Researcher: The surface this nanobody covers is a strand of the target and the loop near its N-terminus, with a little of a C-terminal strand. The target is a phage baseplate plug family protein from Haemophilus.

Target sequence: MQLYKIPLTTDTHQELSISFNGRNIRLVARFNSVGQFWALSIFDLTENKTVIEGMAMVCGVPLAERSPQPYFFWVEDNSGNALDPMFETDFNGRCSLFIGAK

Starting nanobody: QVQLVESGGGLVQAGGSLTLSCVASGRTGNIYVMGWFRQAPGKEREFVAAIDLDDGSTNYADSVKGRFTISRDDAKNTVYLQMNSLKPEETAVYYCAATTLVNLDLPESIIAYWGQGTQVTVSS

Structure prediction before any mutation:
Amino acid sequence: MQLYKIPLTTDTHQELSISFNGRNIRLVARFNSVGQFWALSIFDLTENKTVIEGMAMVCGVPLAERSPQPYFFWVEDNSGNALDPMFETDFNGRCSLFIGAK
Amino acid sequence: QVQLVESGGGLVQAGGSLTLSCVASGRTGNIYVMGWFRQAPGKEREFVAAIDLDDGSTNYADSVKGRFTISRDDAKNTVYLQMNSLKPEETAVYYCAATTLVNLDLPESIIAYWGQGTQVTVSS
Repeated sequence: MQLYKIPLTTDTHQELSISFNGRNIRLVARFNSVGQFWALSIFDLTENKTVIEGMAMVCGVPLAERSPQPYFFWVEDNSGNALDPMFETDFNGRCSLFIGAK
Repeated sequence: QVQLVESGGGLVQAGGSLTLSCVASGRTGNIYVMGWFRQAPGKEREFVAAIDLDDGSTNYADSVKGRFTISRDDAKNTVYLQMNSLKPEETAVYYCAATTLVNLDLPESIIAYWGQGTQVTVSS
């Protein structure tokens, strides 16, 4: 399974557009400082669909897997401990976000 | 939105050199890898070279290794392709490409933006 890294930063509100397998996808990542978690919103611009809004980013499970879209997302804890991204700084090397084909 | 504009194409004799430039404009802060493809008449578009704008790492097609060099400017919104020892079979339209994903292989499936292309003609 090939995964492609999405280069998130530590900006607490960030938007990134990607192209993957003929689909244009808009991602919004937001840090929720009250809840201490990162939220991901996914919009498939090619199909004009909201895939998910405000999903908590967690490690160790394929994200958006149950959507009809032909892709999923994956969060890796590069320290190897499967710790979810819970600090503003967690996308500065400890955690990485990926997209892959189902 | 990002626009990629190539320049530097032209006519050159075999064995000669050219430098292509690609300027990215618009919301360029999300671009992570830029590179070059080329398409000769009647052939499929093929990968030439890529550069990671963050760390400067590069990747080249085997057919151009040692003769072509990709580089970037300090602002990371312009990339260059220095082409040396050009061969007639390298006659093609050269396209600038960019992705927001972290992958130096630069498969077409992840390319977000394409330039309009610049013609390179290598005469024998």

How do they meet?

Modeller: Every structure and outcome here is computed, and none is a measured affinity. Numbering is sequential along each chain, with no antibody scheme. The binder's CDR3 supplies most contacts, reaching target Tyr4 to Pro7, Ser17 to Asn21, and Ile99. In CDR1, binder Asn30 rests on target Leu16, and binder Tyr32 on target Pro7. This design is the current lead, and all mutations are in the binder.

Researcher: What's the verdict on Asn30Val, Thr100Leu and Ile110Val together?

Modeller: Unfavourable, with much weaker predicted binding. The originals touch target Leu16, hydrogen-bond to the target's Ser17 backbone and lean on target Tyr4, respectively. The candidate has no reliable placement, so I can't assign the loss to one mutation.

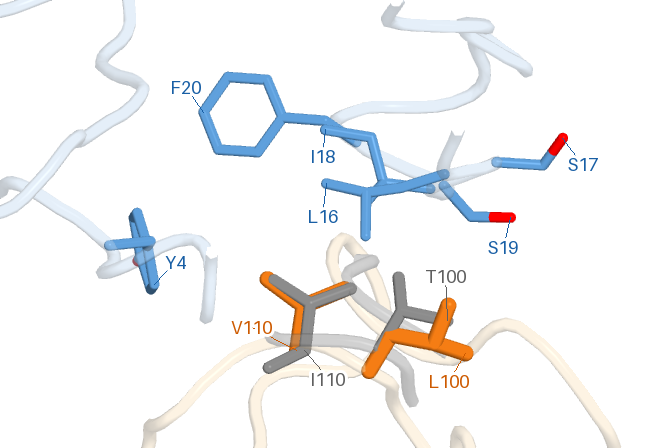
Thr100Leu and Ile110Val near target Tyr4 and Leu16 to Phe20, with old side chains gray, new ones orange and target residues blue. Only one of the repeated predictions is pictured each time, with dashes for its possible hydrogen bonds; only those that persist from model to model count as bonds in the text.

Researcher: Before I put Val102Ser, Asn103Leu and Ile110Ser on the order sheet, do they hurt binding?

Modeller: Yes, predicted binding suffers badly. Binder Val102 lies against target Lys5 and Pro7, while binder Asn103 and Ile110 touch target Tyr4. The serines remove nonpolar surface, a possible cause, but the new arrangement is too uncertain to tell.

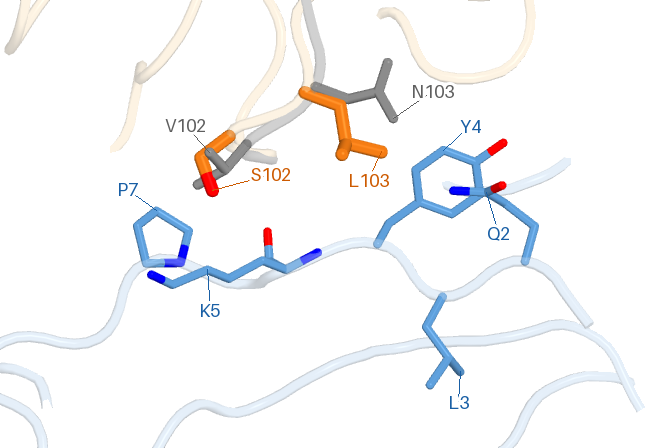
Val102Ser and Asn103Leu, laid onto the earlier pose, near target Tyr4, Lys5 and Pro7.

Researcher: Does Leu101Ile confer improved recognition of the target?

Modeller: No, predicted recognition worsens sharply, and no dependable binding mode remains. Binder Leu101 nestles among target Tyr4, Ile6, Ile18 and Ile99. Isoleucine is equally large and hydrophobic but branches closer to the backbone, so I infer that this patch is selective about shape.

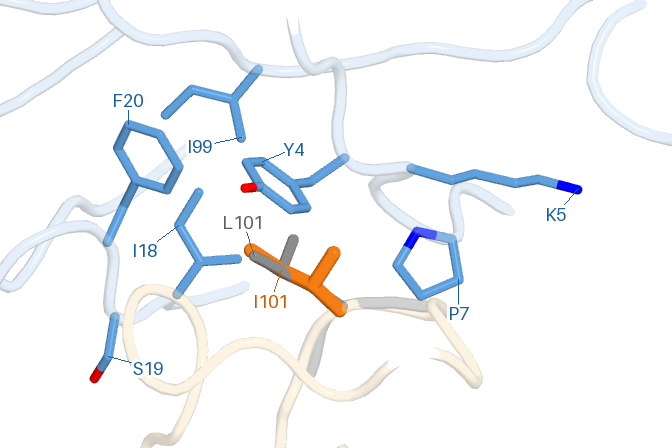
Leu101Ile near target Tyr4, Ile18, Phe20 and Ile99.

Researcher: If the current lead acquires Thr100Val, Leu101Phe and Val102Ala, which direction would binding move?

Modeller: Far downward, the prediction says, with the docking unresolved. The candidate removes the hydroxyl beside target Ser17, brings a rigid ring to the hydrophobic patch and trims the side chain against target Lys5 and Pro7. Replacing the leucine is a suspect, though it isn't isolated here.

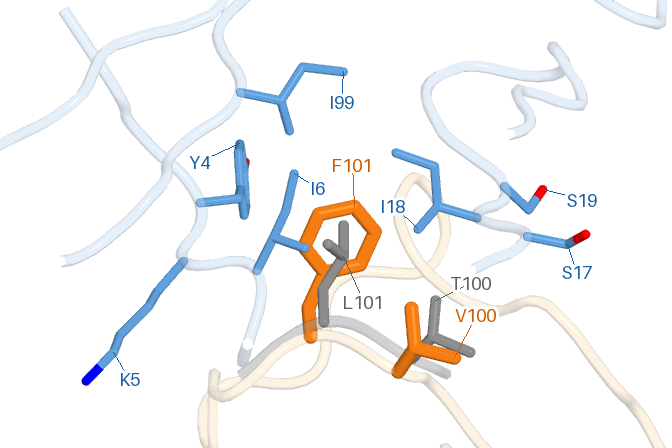
Leu101Phe and Thr100Val near target Tyr4, Ile6, Ser17, Ile18 and Ile99.

Researcher: State how Thr100Asn, Leu101Val and Ser109Arg alter the interaction.

Modeller: The modelled interaction is greatly diminished. Valine may be too short to fill the leucine's place, and arginine adds bulk and charge where binder Ser109 meets target Asn21. Without a trustworthy complex, neither idea can be separated from the change beside target Ser17.

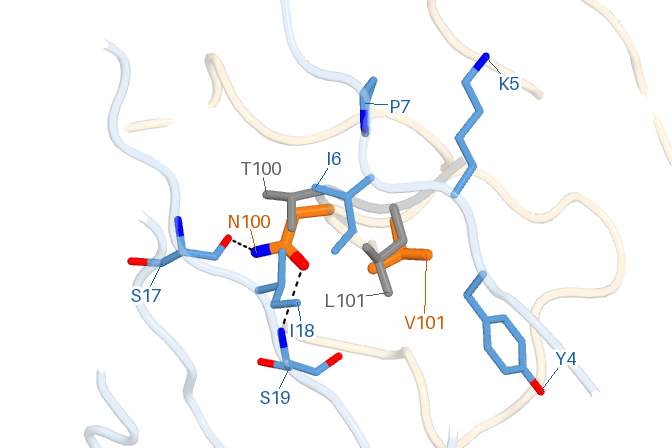
Leu101Val and Thr100Asn near target Tyr4 to Pro7 and Ser17 to Ser19.

Researcher: Is the Val102Leu candidate a stronger binder?

Modeller: No, it's predicted to be weaker. Leucine keeps the backbone hydrogen bond and packing with target Lys5 but loses target Pro7. Binder Thr100 also loses its bond to the target's Ser17 backbone, suggesting that the longer side chain shifts the loop.

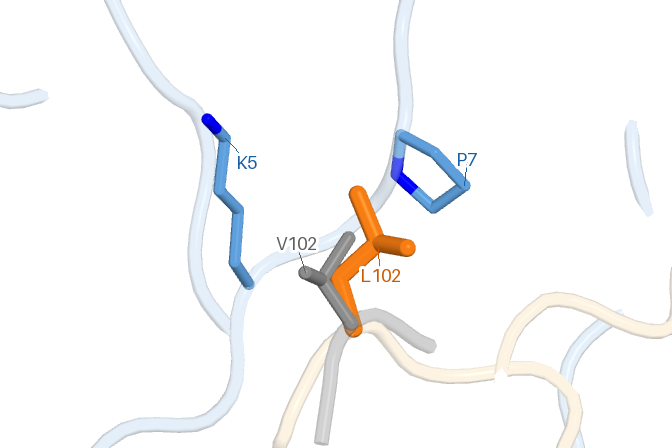
Val102Leu beside target Lys5 and Pro7.

Researcher: What's the verdict on Ser109Asn?

Modeller: Unfavourable: predicted binding weakens. Asparagine keeps the backbone pairing with target Asn21 and turns a packing contact there into another hydrogen bond. However, binder Thr100 switches its bond from the backbone of target Ser17 to that of Ser19, and binder Val102 stops packing against target Lys5. That rearrangement may outweigh the local gain.

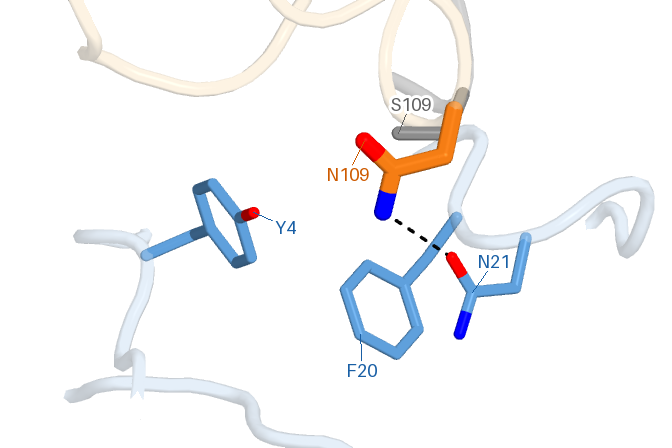
Ser109Asn near target Tyr4, Phe20 and Asn21.

Researcher: Would ordering Asn30Ser, Val102Leu and Ile110Leu together cost me binding?

Modeller: Yes, heavily, in the prediction. Val102Leu is already unfavourable alone, and the others alter side chains touching target Leu16 and Tyr4. They may compound the damage, but the binder finds no convincing position that would show how.

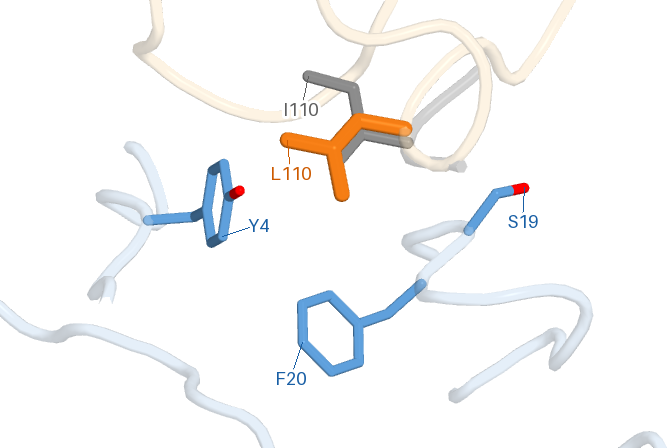
Ile110Leu near target Tyr4, Ser19 and Phe20.

Researcher: Does Thr100Tyr improve recognition?

Modeller: No, modelled recognition worsens. Tyrosine lies against target Ser17 and Ile18 but gives up threonine's hydrogen bond to the Ser17 backbone. A large, rigid ring may fit awkwardly along this strand despite the added contact.

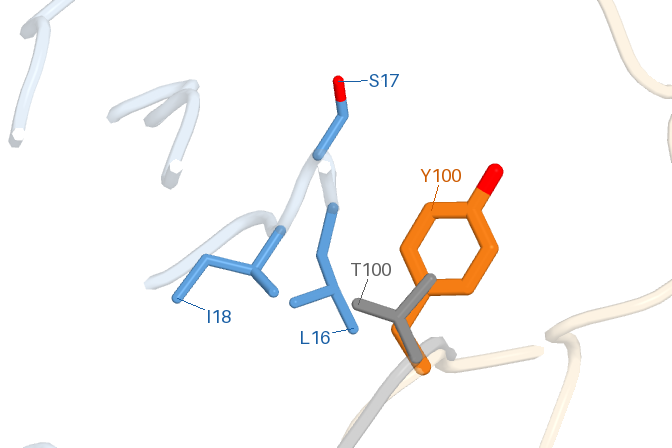
Thr100Tyr beside target Leu16, Ser17 and Ile18.

Researcher: Suppose the current lead acquires Leu101Met, Asn103Arg and Ile110Leu. Which way does binding go?

Modeller: Steeply downward, most likely, and the predicted placement becomes unreliable. All the original residues touch target Tyr4, so the candidate reshapes much of that ring's surroundings. Methionine is hydrophobic like leucine, but its own effect can't be read from this combination.

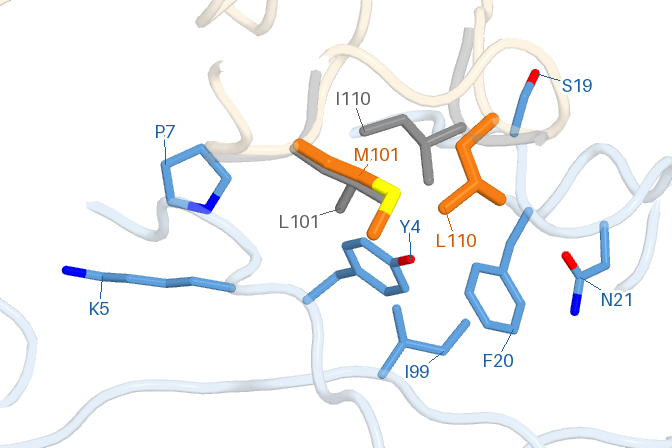
Leu101Met and Ile110Leu, laid onto the earlier pose, near target Tyr4, Phe20 and Ile99.

Researcher: How does Thr100Val alone alter the interaction?

Modeller: It leaves the predicted interaction about the same, so the current lead stays. Valine has threonine's shape with a methyl replacing the hydroxyl. It loses the bond to target Ser17 and gains contact with target Ile18, apparently an even trade. A lost hydrogen bond is therefore unlikely to be the whole explanation for tyrosine's result.

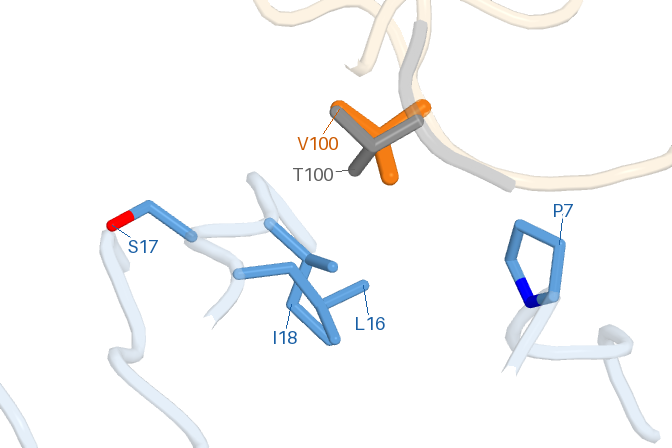
Thr100Val near target Leu16, Ser17 and Ile18.

Researcher: Is the candidate with Tyr32Lys, Ser109Gly and Tyr113Gln stronger?

Modeller: No, it's computed to be far weaker, with no settled orientation. It removes the ring against target Pro7 and puts flexible glycine where the backbone pairs with target Asn21. Binder Tyr113 has no consistent target contact, though it could support the loop. Any of these might matter.

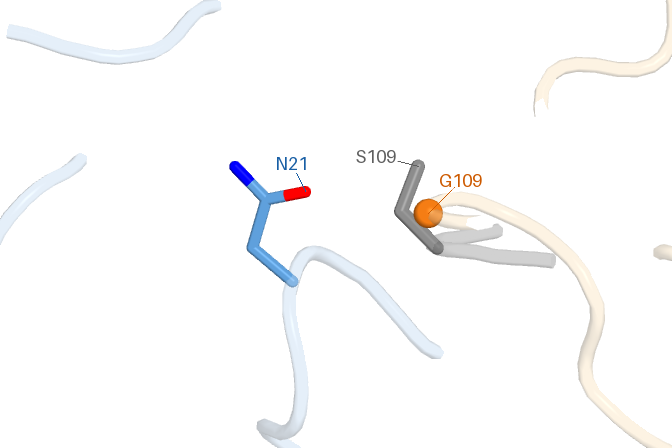
Ser109Gly beside target Asn21.

Researcher: And the verdict on Ala112Glu?

Modeller: Unfavourable, with weaker binding expected. Alanine only grazes target Ser19, whereas glutamate reaches target Ser17, Ile18 and Ser19. The added contact doesn't explain the decline. One possibility is the cost of partly burying a charge without a partner.

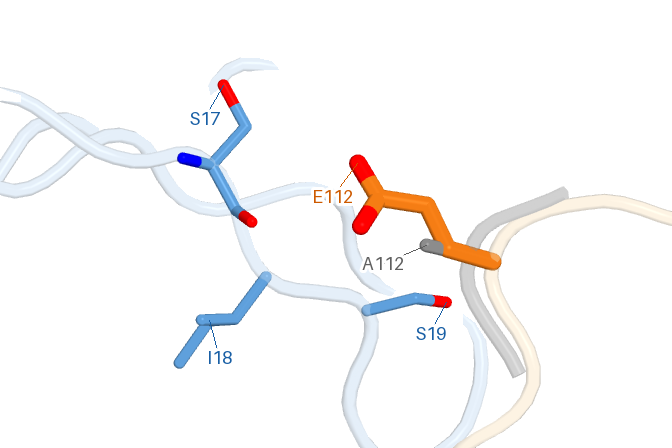
Ala112Glu beside target Ser17, Ile18 and Ser19.

Researcher: Before Thr100Gln goes on the order sheet, does it hurt binding?

Modeller: No, it's predicted to help, and this candidate becomes the current lead. Glutamine keeps a hydrogen bond to the target's Ser17 backbone, adds one to the Ser19 backbone and lies against Ser17 and Ile18. Its amide can both donate and accept, which suits an exposed strand edge. It seems to combine threonine's bonding with the packing valine offers.

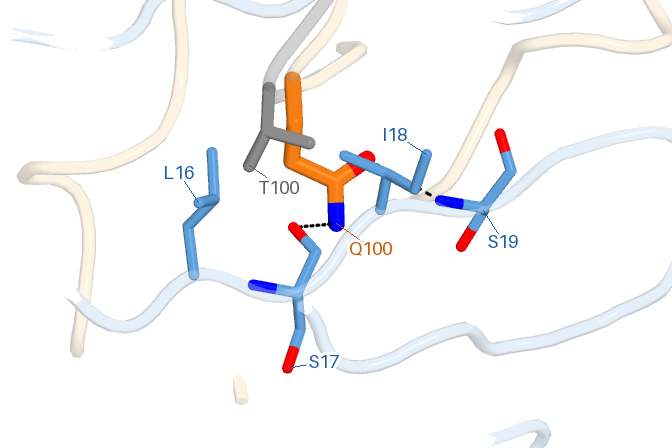
Thr100Gln along target Leu16 to Ser19.

Researcher: Do Met34Val, Asn103Ser and Ser109Asn together confer improved recognition?

Modeller: Yes, predicted recognition improves, and they join Gln100 in the current lead. Binder residue 34 has no steady contact with the target before or after. Ser103 only brushes target Tyr4, where asparagine rested against it. Asn109 keeps the backbone pairing with target Asn21 and adds a hydrogen bond to it.

Ser109Asn alone is unfavourable in the starting design, but this time binder Val102 keeps its packing with target Lys5. Gln100 or the accompanying mutations may steady the loop, and no single mutation can take the credit.

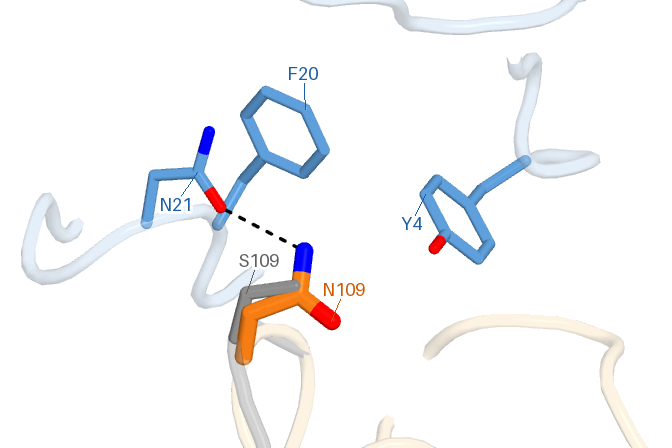
Ser109Asn near target Tyr4, Phe20 and Asn21.

Researcher: If the current lead now acquires Leu101Val, Ser103Pro and Ile110Phe, where does binding move?

Modeller: A long way downward, by prediction, with no credible complex. Valine shortens the side chain in the hydrophobic patch, proline constrains the loop, and phenylalanine adds bulk beside target Tyr4. Their separate effects are unknown.

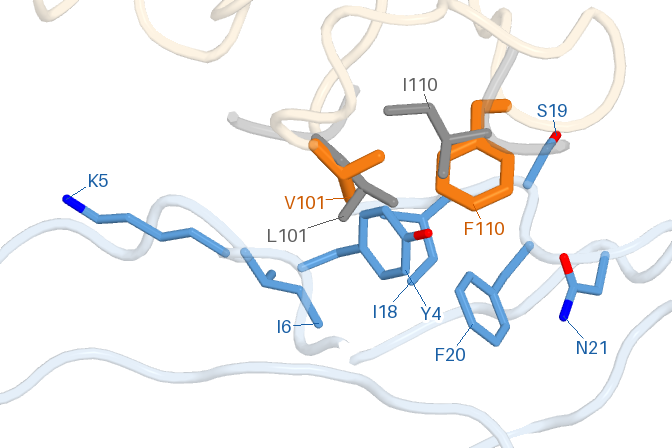
Leu101Val and Ile110Phe near target Tyr4, Ile6, Ile18 and Phe20.

Researcher: State how Ala112Ser alters the interaction.

Modeller: The computed interaction is diminished. Serine turns alanine's glancing contact into a hydrogen bond with target Ser19, but binder Gln100 loses its bond to that residue's backbone. The hydroxyl may disturb a better arrangement. As with glutamate, more contact from this position brings no predicted benefit.

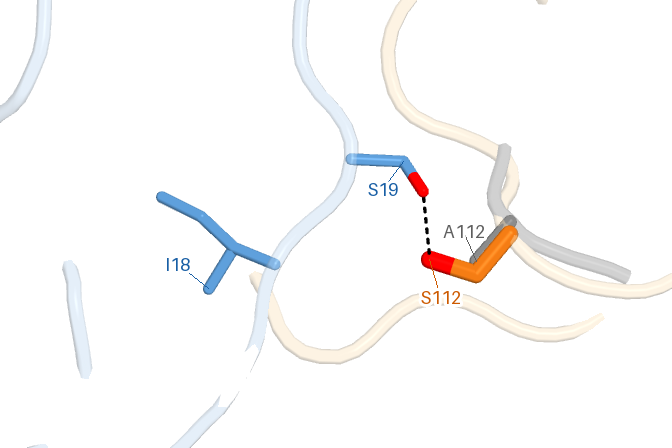
Ala112Ser beside target Ile18 and Ser19.

Researcher: Does the Val102Thr, Asn109Gly and Ala112Met candidate bind more strongly?

Modeller: No, it's predicted to bind much more weakly. Threonine adds polarity against target Lys5 and Pro7, glycine removes the amide beside target Asn21, and methionine adds bulk near target Ser19. The modelled complex is too doubtful to apportion the loss.

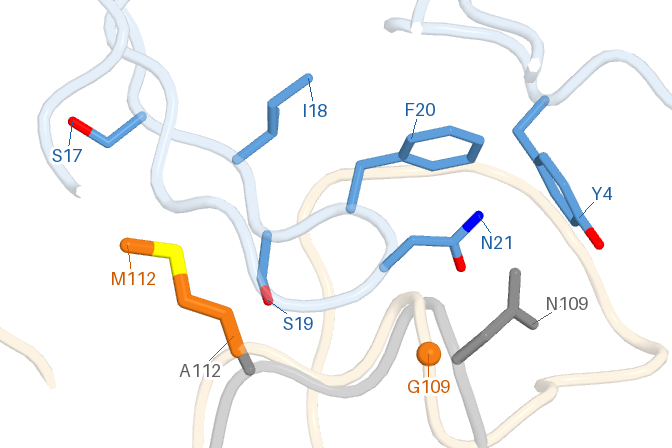
Asn109Gly and Ala112Met near target Ser17 to Asn21.

Researcher: What's the verdict on Leu101Arg?

Modeller: Strongly unfavourable for predicted binding, with no well-defined pose. Leucine's neighbours are target Tyr4, Ile6, Ile18 and Ile99, which offer no countercharge for a long, positive side chain. Together with isoleucine's result, that suggests both shape and hydrophobicity matter here.

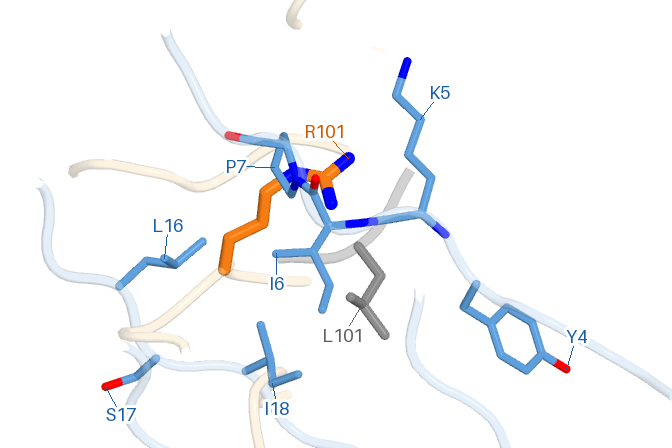
Leu101Arg, laid onto the earlier pose, near target Tyr4, Ile6 and Ile18.

Researcher: Which design comes out best overall?

Modeller: The one carrying Met34Val, Thr100Gln, Asn103Ser and Ser109Asn. Its predicted binding is far better than the starting design's, and its interface is modelled with confidence, although real binding is unknown.

Final nanobody: QVQLVESGGGLVQAGGSLTLSCVASGRTGNIYVVGWFRQAPGKEREFVAAIDLDDGSTNYADSVKGRFTISRDDAKNTVYLQMNSLKPEETAVYYCAATQLVSLDLPENIIAYWGQGTQVTVSS

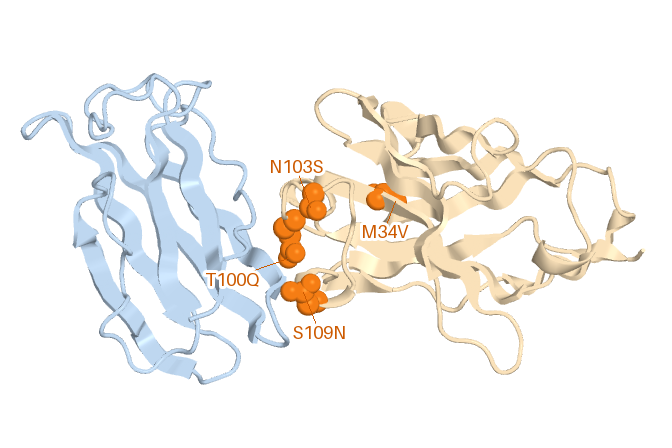
The whole final complex, with the target pale blue, the binder pale orange and side chains that differ from the start as orange spheres.

Researcher: So what does this target want from a binder?

Modeller: The predictions favour leucine at binder position 101, fitted among target Tyr4, Ile6, Ile18 and Ile99. On one side, they favour a flexible, neutral amide at 100, with glutamine bonding to the backbone of target Ser17 and Ser19. On the other, compact valine at 102 covers target Lys5 and Pro7 while its backbone pairs with Lys5.

Binder Asn109 bonds to target Asn21, but is favoured only in the company of Gln100, Val34 and Ser103. Binder Tyr32 against target Pro7, and binder Pro107 and Ile110 against target Tyr4, complete the interface, though none is varied alone.

The predictions argue against changing the shape or charge of Leu101, putting tyrosine at 100, lengthening Val102, or replacing Ala112 with a polar or charged side chain. They favour a new hydrogen bond when the neighbouring contacts survive it.